# Reading a minibinder's interface with a bacterial TIR-like domain

The surface this binder covers is a helix, the loop after it and a patch from later in the chain of a bacterial TIR-like domain-containing protein. An 88-residue minibinder meets it mainly with two helices. All structures and binding effects here are computed, not measured.

Target sequence: MATRSRVFSSVDYDNDKNYQNLLRAWNKNPEFEFTWNETSPSEAIDSRNADAIKATLSRMINEATHFLCIVGKSTAKSRWVDWEIRKAIELKKKLVGVKIDRDNTTPNALLNAGASWAMSFSQEAILKALKGV

Starting binder: MMTMREWVEEFAEETVRLAQAGDALFTRTLIRSIVESKASNANKIELLRVLLEAVKEREREARSRRERREYRRLRREIERNIRRLERQ

Computed backbone of the complex, before any changes:
Amino acid sequence: MATRSRVFSSVDYDNDKNYQNLLRAWNKNPEFEFTWNETSPSEAIDSRNADAIKATLSRMINEATHFLCIVGKSTAKSRWVDWEIRKAIELKKKLVGVKIDRDNTTPNALLNAGASWAMSFSQEAILKALKGV
Amino acid sequence: MMTMREWVEEFAEETVRLAQAGDALFTRTLIRSIVESKASNANKIELLRVLLEAVKEREREARSRRERREYRRLRREIERNIRRLERQ
């Protein structure tokens, strides 16, 4: 019995947004097996709008069953992605990481957090990782 | 609910935008996305042909020999996938 996952995706938007856009394009396919929530603002985490943004992100993460981090070359340095991972851990979401390149640095918050991993950005690897948690 | 035909048409348009915006690594991801989809072989071939034209343009516009070689390899990979799908 296949169950659709409600997935919150986190991405270093300025550098890797194309991969998130590809996931959205996949999700429009009527035969695709998961539902997707949108993610990561471009604003600095310490900005005047940060509290409102964090409240919105917390609600969106809490509504998901899974948290999926898209890991590009600079993702481990993103303060917004770091905050989102830590929030997902706090909210006890099922954690999935996707390495755009297998050599990309794992964000510190995902180390030893029990995440399932796709080591390439492919539909098959991502679906397997989502089902593995 | 979007039909498969409507999805193919929208994804074709998005494929052009994504291929133009991304680099060679992303373009390989795009090829794989089409090949691994649940669409029919005919729909996959249609999408791959749209991607092929975008990749041919990137090959022609390449600014270095390395970049041109990368896109030539991608073009040939797309062509191989089309031939494989036509045989199935």

Each step makes one substitution in the current lead, the best design so far.

## 1. W7→A

The binder's W7, in helix 1, hydrogen-bonds to the backbone of target A25 and rests against K28 and N29. Is predicted binding preserved with alanine? Yes, essentially, and the lead keeps W7. Alanine touches only target P30, but binder F11 and S37 now reach target F32, which may compensate.

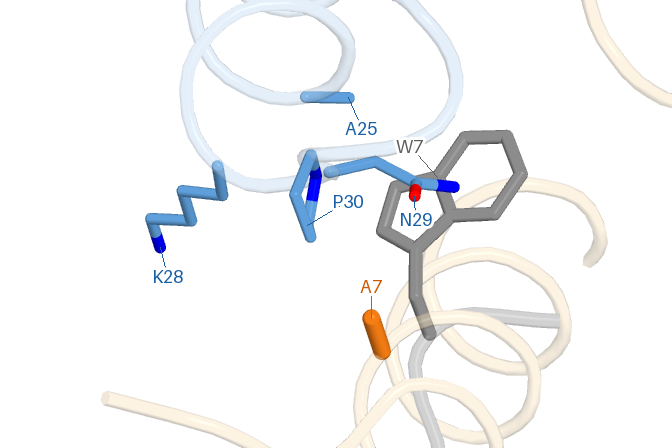
W7→A beside target A25, K28, N29 and P30, with the old side chain gray, the new one orange and target residues blue. Only one of the repeated predictions is pictured each time, with dashes for its possible hydrogen bonds; the text counts only contacts that most of the models share.

## 2. R32→E

In helix 2, binder R32 leans on target S122. Does reversing its charge tend to improve or spoil modelled binding? It seems to do neither, so R32 stays. Glutamate finds no lasting partner, suggesting that the original contact contributes little.

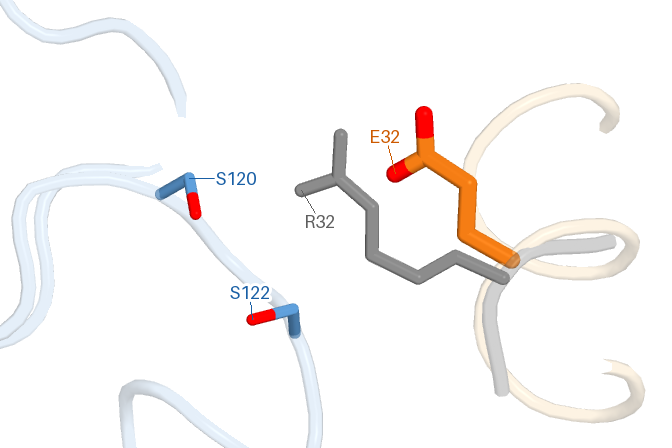
R32→E near target S120 and S122.

## 3. F26→M

Binder F26, in helix 2, lies against target N18, Y19 and L22. Is the methionine variant predicted to bind more tightly than the current lead? Yes, far more tightly, and it takes the lead. Methionine keeps N18 and Y19 but gives up L22. A flexible chain may fit here more easily than a rigid ring.

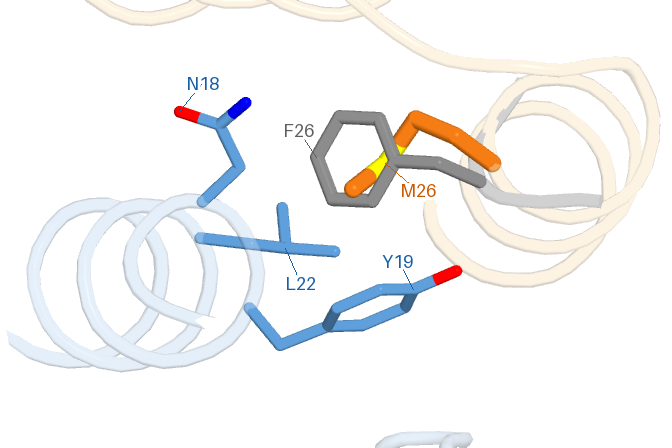
F26→M beside target N18, Y19 and L22.

## 4. F11→W

From helix 1, binder F11 nestles among target L22, A25 and W26. Does tryptophan improve predicted binding? No, it makes it much worse, and F11 stays. Of those three partners the larger ring keeps only W26, so it is probably too bulky for this hydrophobic spot.

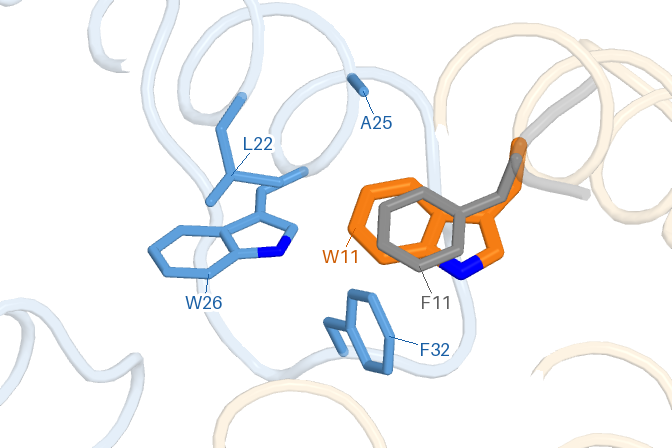
F11→W with target L22, A25, W26 and F32.

## 5. F11→R

Does modelled binding survive when arginine replaces the same binder phenylalanine against target L22, A25 and W26? No, it is greatly reduced, and the lead is unchanged. The variant cannot be placed on the target with confidence, so its contacts are unknown. A charge is plausibly unwelcome among these nonpolar side chains.

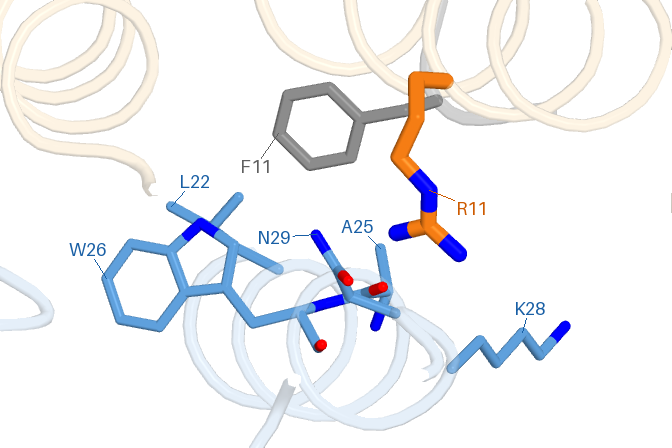
F11→R, laid onto the earlier design's pose, with target L22, A25, W26, K28 and N29.

## 6. E10→Y

Binder E10, in helix 1, forms a salt bridge with target K28. Would tyrosine tend to help or harm predicted binding? It tends to help, and Y10 joins the lead. The ring lies against target A25 and K28, while binder W7 gains target P30 and binder L30 loses target L22. The new packing may suit this spot better than glutamate's particular salt bridge.

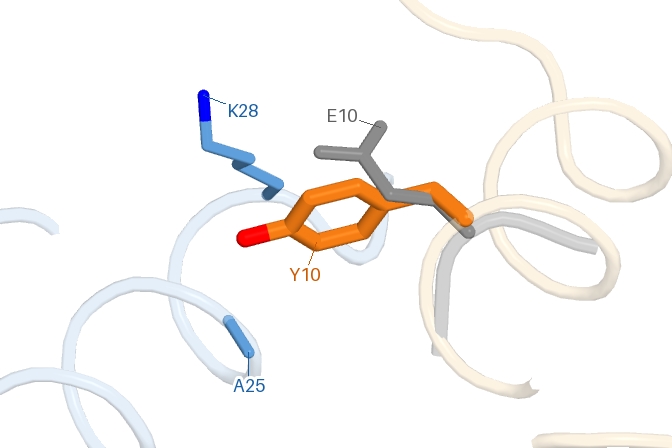
E10→Y beside target A25 and K28.

## 7. L25→D

Binder L25, in helix 2, touches target I100 in the current lead. Should we expect tighter binding with aspartate? No, predicted binding is weaker, so L25 remains. Aspartate leaves I100 and only grazes target Y19, probably because a short, charged group cannot replace a hydrophobic contact.

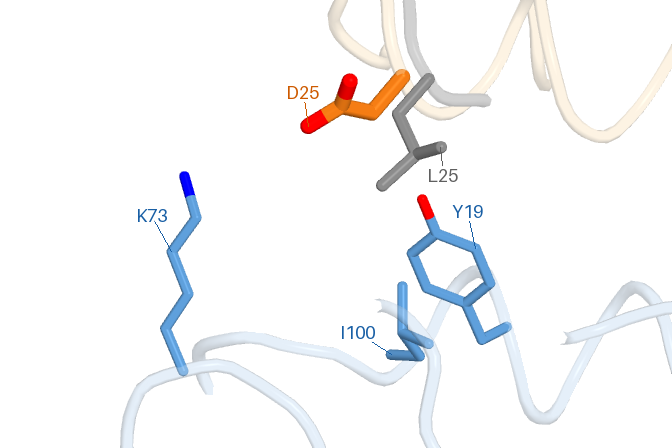
L25→D near target Y19, K73 and I100.

## 8. W7→T

Binder W7 now spans target K28, N29 and P30, besides bonding to the A25 backbone. Does threonine improve computed binding? No, it makes it far worse, and W7 stays. Threonine reaches only N29, and binder M2, F11 and T29 each lose a partner, though other contacts form. Size alone cannot explain this, since alanine was tolerated in the starting design.

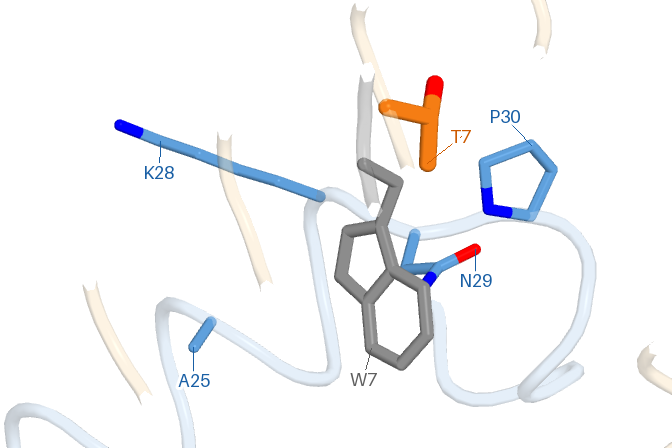
W7→T beside target A25, K28, N29 and P30.

## 9. T29→M

In helix 2, binder T29 sits against target Y19 and F121. Is predicted binding maintained with methionine? No, it falls sharply, so T29 is kept. Methionine retains only F121, and binder R32 and E36 lose hydrogen bonds to target S120, Q123 and E124. The longer chain may hold helix 2 away from this patch.

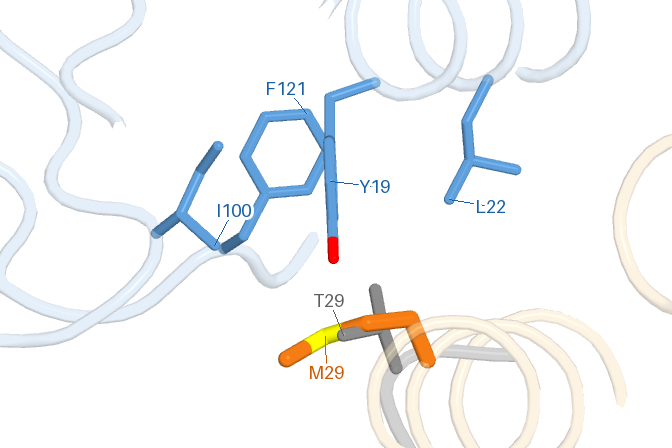
T29→M among target Y19, L22, I100 and F121.

## 10. M26→F

Binder M26 contacts target N18 and Y19. Does returning to phenylalanine strengthen or weaken modelled binding? It tends to weaken it, and M26 stays. The ring and binder L30 both regain target L22, yet the design fares worse. As in step 3, fit seems to matter more than extra contacts.

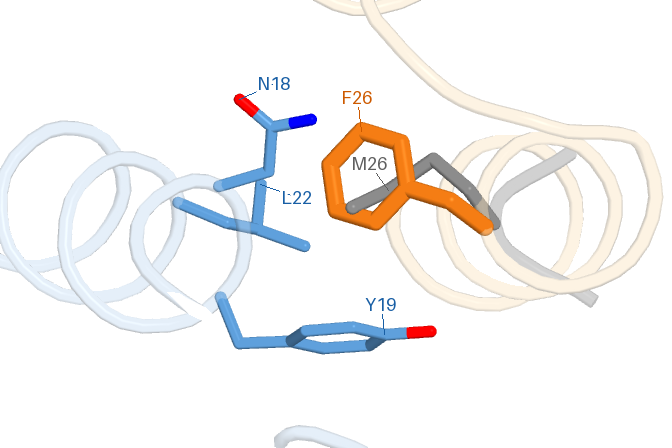
M26→F beside target N18, Y19 and L22.

## 11. M4→E

Early in helix 1, binder M4 rests on target P30 and E31. Is the glutamate variant expected to bind more tightly than the current lead? No, more weakly, so M4 remains. Glutamate puts a negative charge near target E31, and repulsion is a likely cause. Binder W7 also loses target P30, and binder E36 loses its bonds to the target backbone.

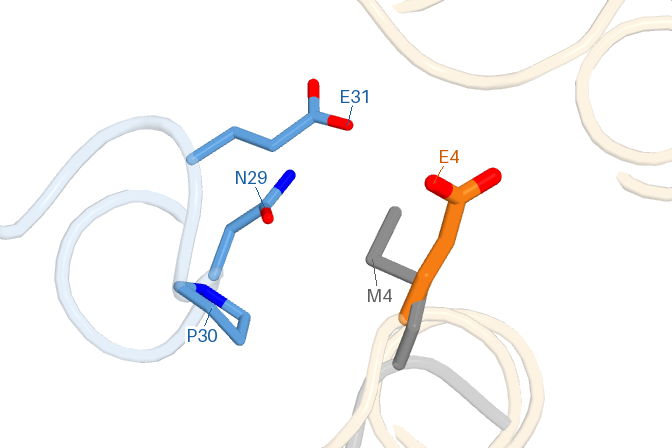
M4→E near target N29, P30 and E31.

## 12. K38→P

Binder K38, in the loop after helix 2, touches target E31. Does proline improve predicted binding? Yes, and P38 enters the lead. Its ring meets target N29, E31 and F32, while binder E36 gains packing and S37 a hydrogen bond with target Q123. Proline restricts the backbone and may hold this loop in a matching shape.

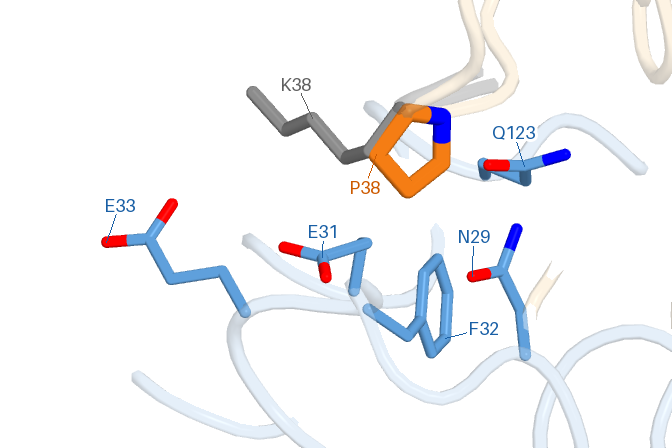
K38→P with target N29, E31, F32, E33 and Q123.

## 13. Y10→D

Binder Y10 lies against target A25 and K28. Is modelled binding retained with aspartate? Yes, it is about the same, and the lead keeps Y10. Aspartate forms a salt bridge with K28, so either packing or charge pairing appears workable. The contacts do not explain why aspartate matches tyrosine when glutamate, in an earlier lead, fell short.

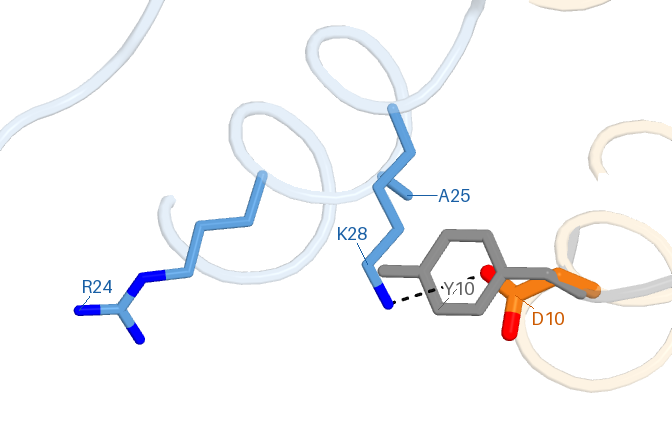
Y10→D near target R24, A25 and K28.

## 14. R17→K

Binder R17, in helix 1, hydrogen-bonds to target N18. Does lysine tend to improve or spoil predicted binding? Apparently neither, and R17 stays. Lysine makes no consistent contact, so that bond is probably dispensable.

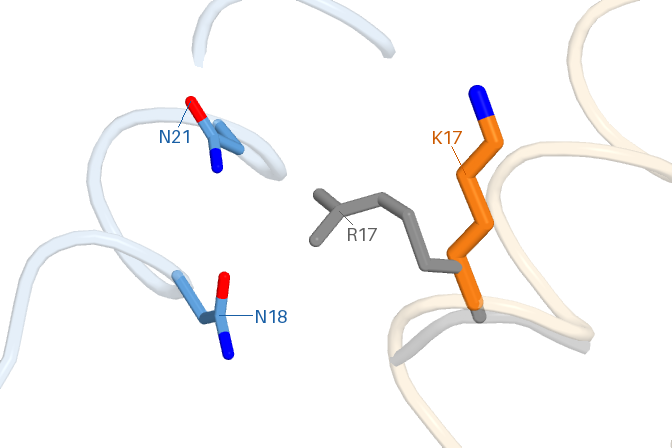
R17→K near target N18 and N21.

## 15. M2→L

On the binder's opening loop, M2 touches target K28. Does leucine give tighter computed binding than the current lead? No, it is essentially unchanged, so M2 stays. Leucine makes the same contact, suggesting that either nonpolar chain can cover the lysine's hydrocarbon stem.

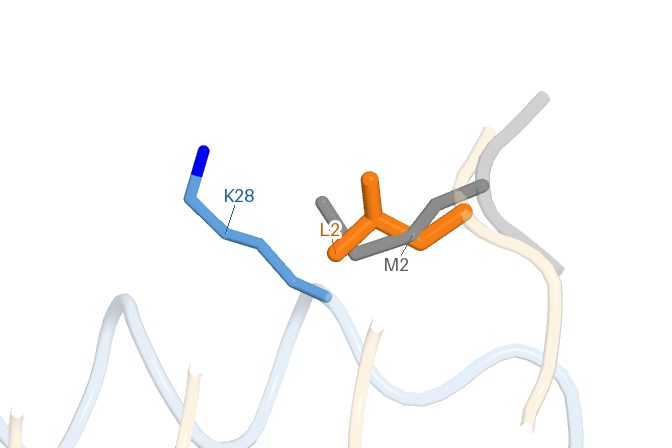
M2→L beside target K28.

## 16. W7→Y

Binder W7 still bonds to the target A25 backbone and covers K28, N29 and P30. Does tyrosine improve predicted binding? No, it makes it worse, and W7 is retained. Tyrosine keeps all those contacts, while hydrogen bonds elsewhere rearrange, with losses at binder R17, S33 and E36 and gains at M26 and S33. The local contacts do not account for the decline.

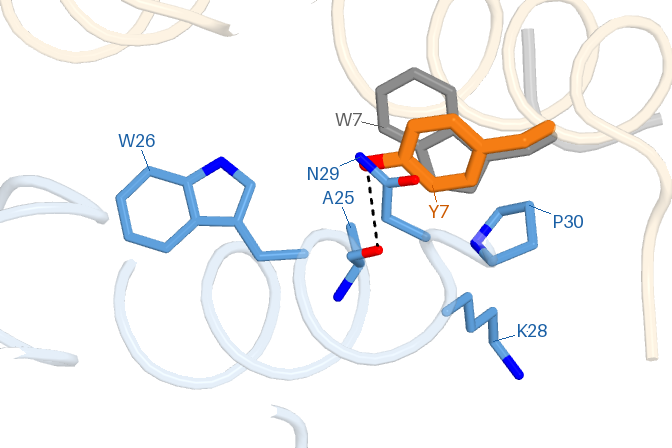
W7→Y with target A25, W26, K28, N29 and P30.

## 17. W7→Q

Is modelled binding preserved if glutamine replaces binder W7 against target A25, K28, N29 and P30? No, it is much reduced, and the lead stands. Glutamine touches only P30, and binder M2, M4 and R17 lose contacts as others appear. Helix 1 may be reseating unfavorably, although alanine's similar local losses did no evident harm in the starting design.

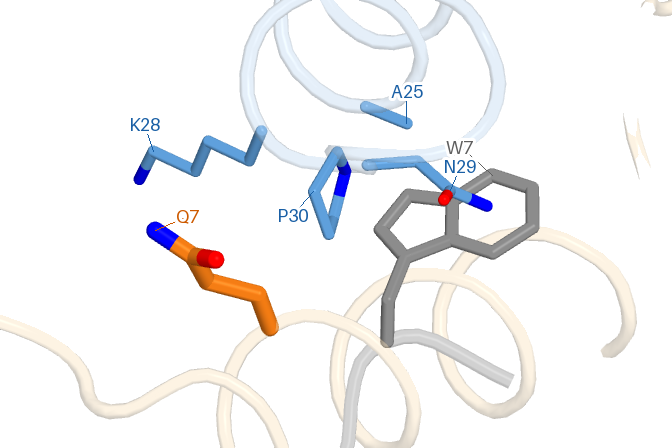
W7→Q beside target A25, K28, N29 and P30.

## 18. P38→N

Binder P38 fits against target N29, E31 and F32. Would asparagine tend to help or hurt predicted binding? It hurts greatly, so P38 stays. Asparagine merely brushes those residues, and binder E36 loses its hold on target Q123 and E124. This supports the inference that proline both packs well and steadies the loop.

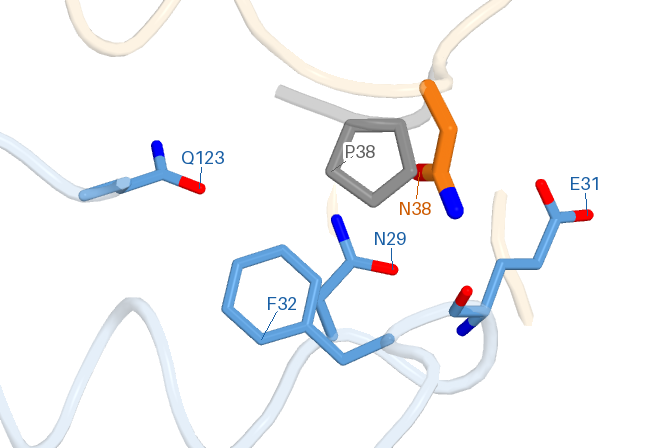
P38→N near target N29, E31, F32 and Q123.

## What this target wants

The best design carries F26→M, E10→Y and K38→P. It has a confidently modelled interface and is predicted to bind far better than the starting binder.

Final binder: MMTMREWVEYFAEETVRLAQAGDALMTRTLIRSIVESPASNANKIELLRVLLEAVKEREREARSRRERREYRRLRREIERNIRRLERQ

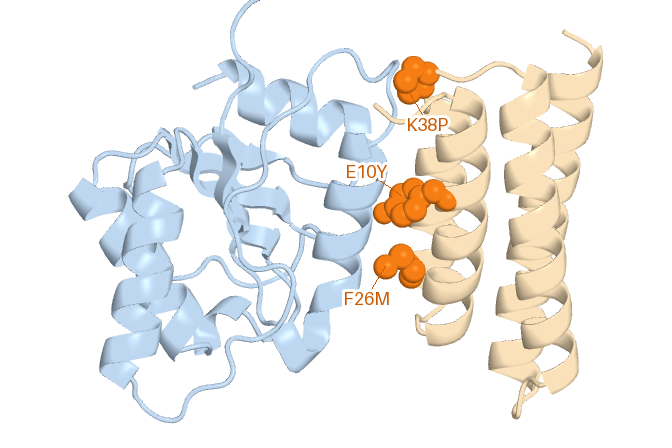
The final complex, with the target pale blue, the binder pale orange and side chains that differ from the start as orange spheres.

On binder helix 1, the predictions favor phenylalanine at 11 against target L22, A25 and W26, and methionine at 4 beside target P30 and E31. Tryptophan is the safest choice at 7, although alanine was tolerated early on. Position 10 can meet target K28 with tyrosine or aspartate.

On helix 2, they favor a hydrophobic residue at 25, flexible methionine at 26 against target N18 and Y19, and compact threonine at 29 between target Y19 and F121. Proline at 38 suits target N29, E31 and F32. Binder S33 and E36 hydrogen-bond to target W26 and the Q123–E124 backbone, respectively, but neither was varied. Positions 2, 17 and 32 each tolerate the one alternative tried.

The predictions argue against extra bulk at binder positions 11 and 29, arginine at 11, negative charge at 4 and 25, phenylalanine at 26, asparagine at 38, and threonine, glutamine or tyrosine at 7.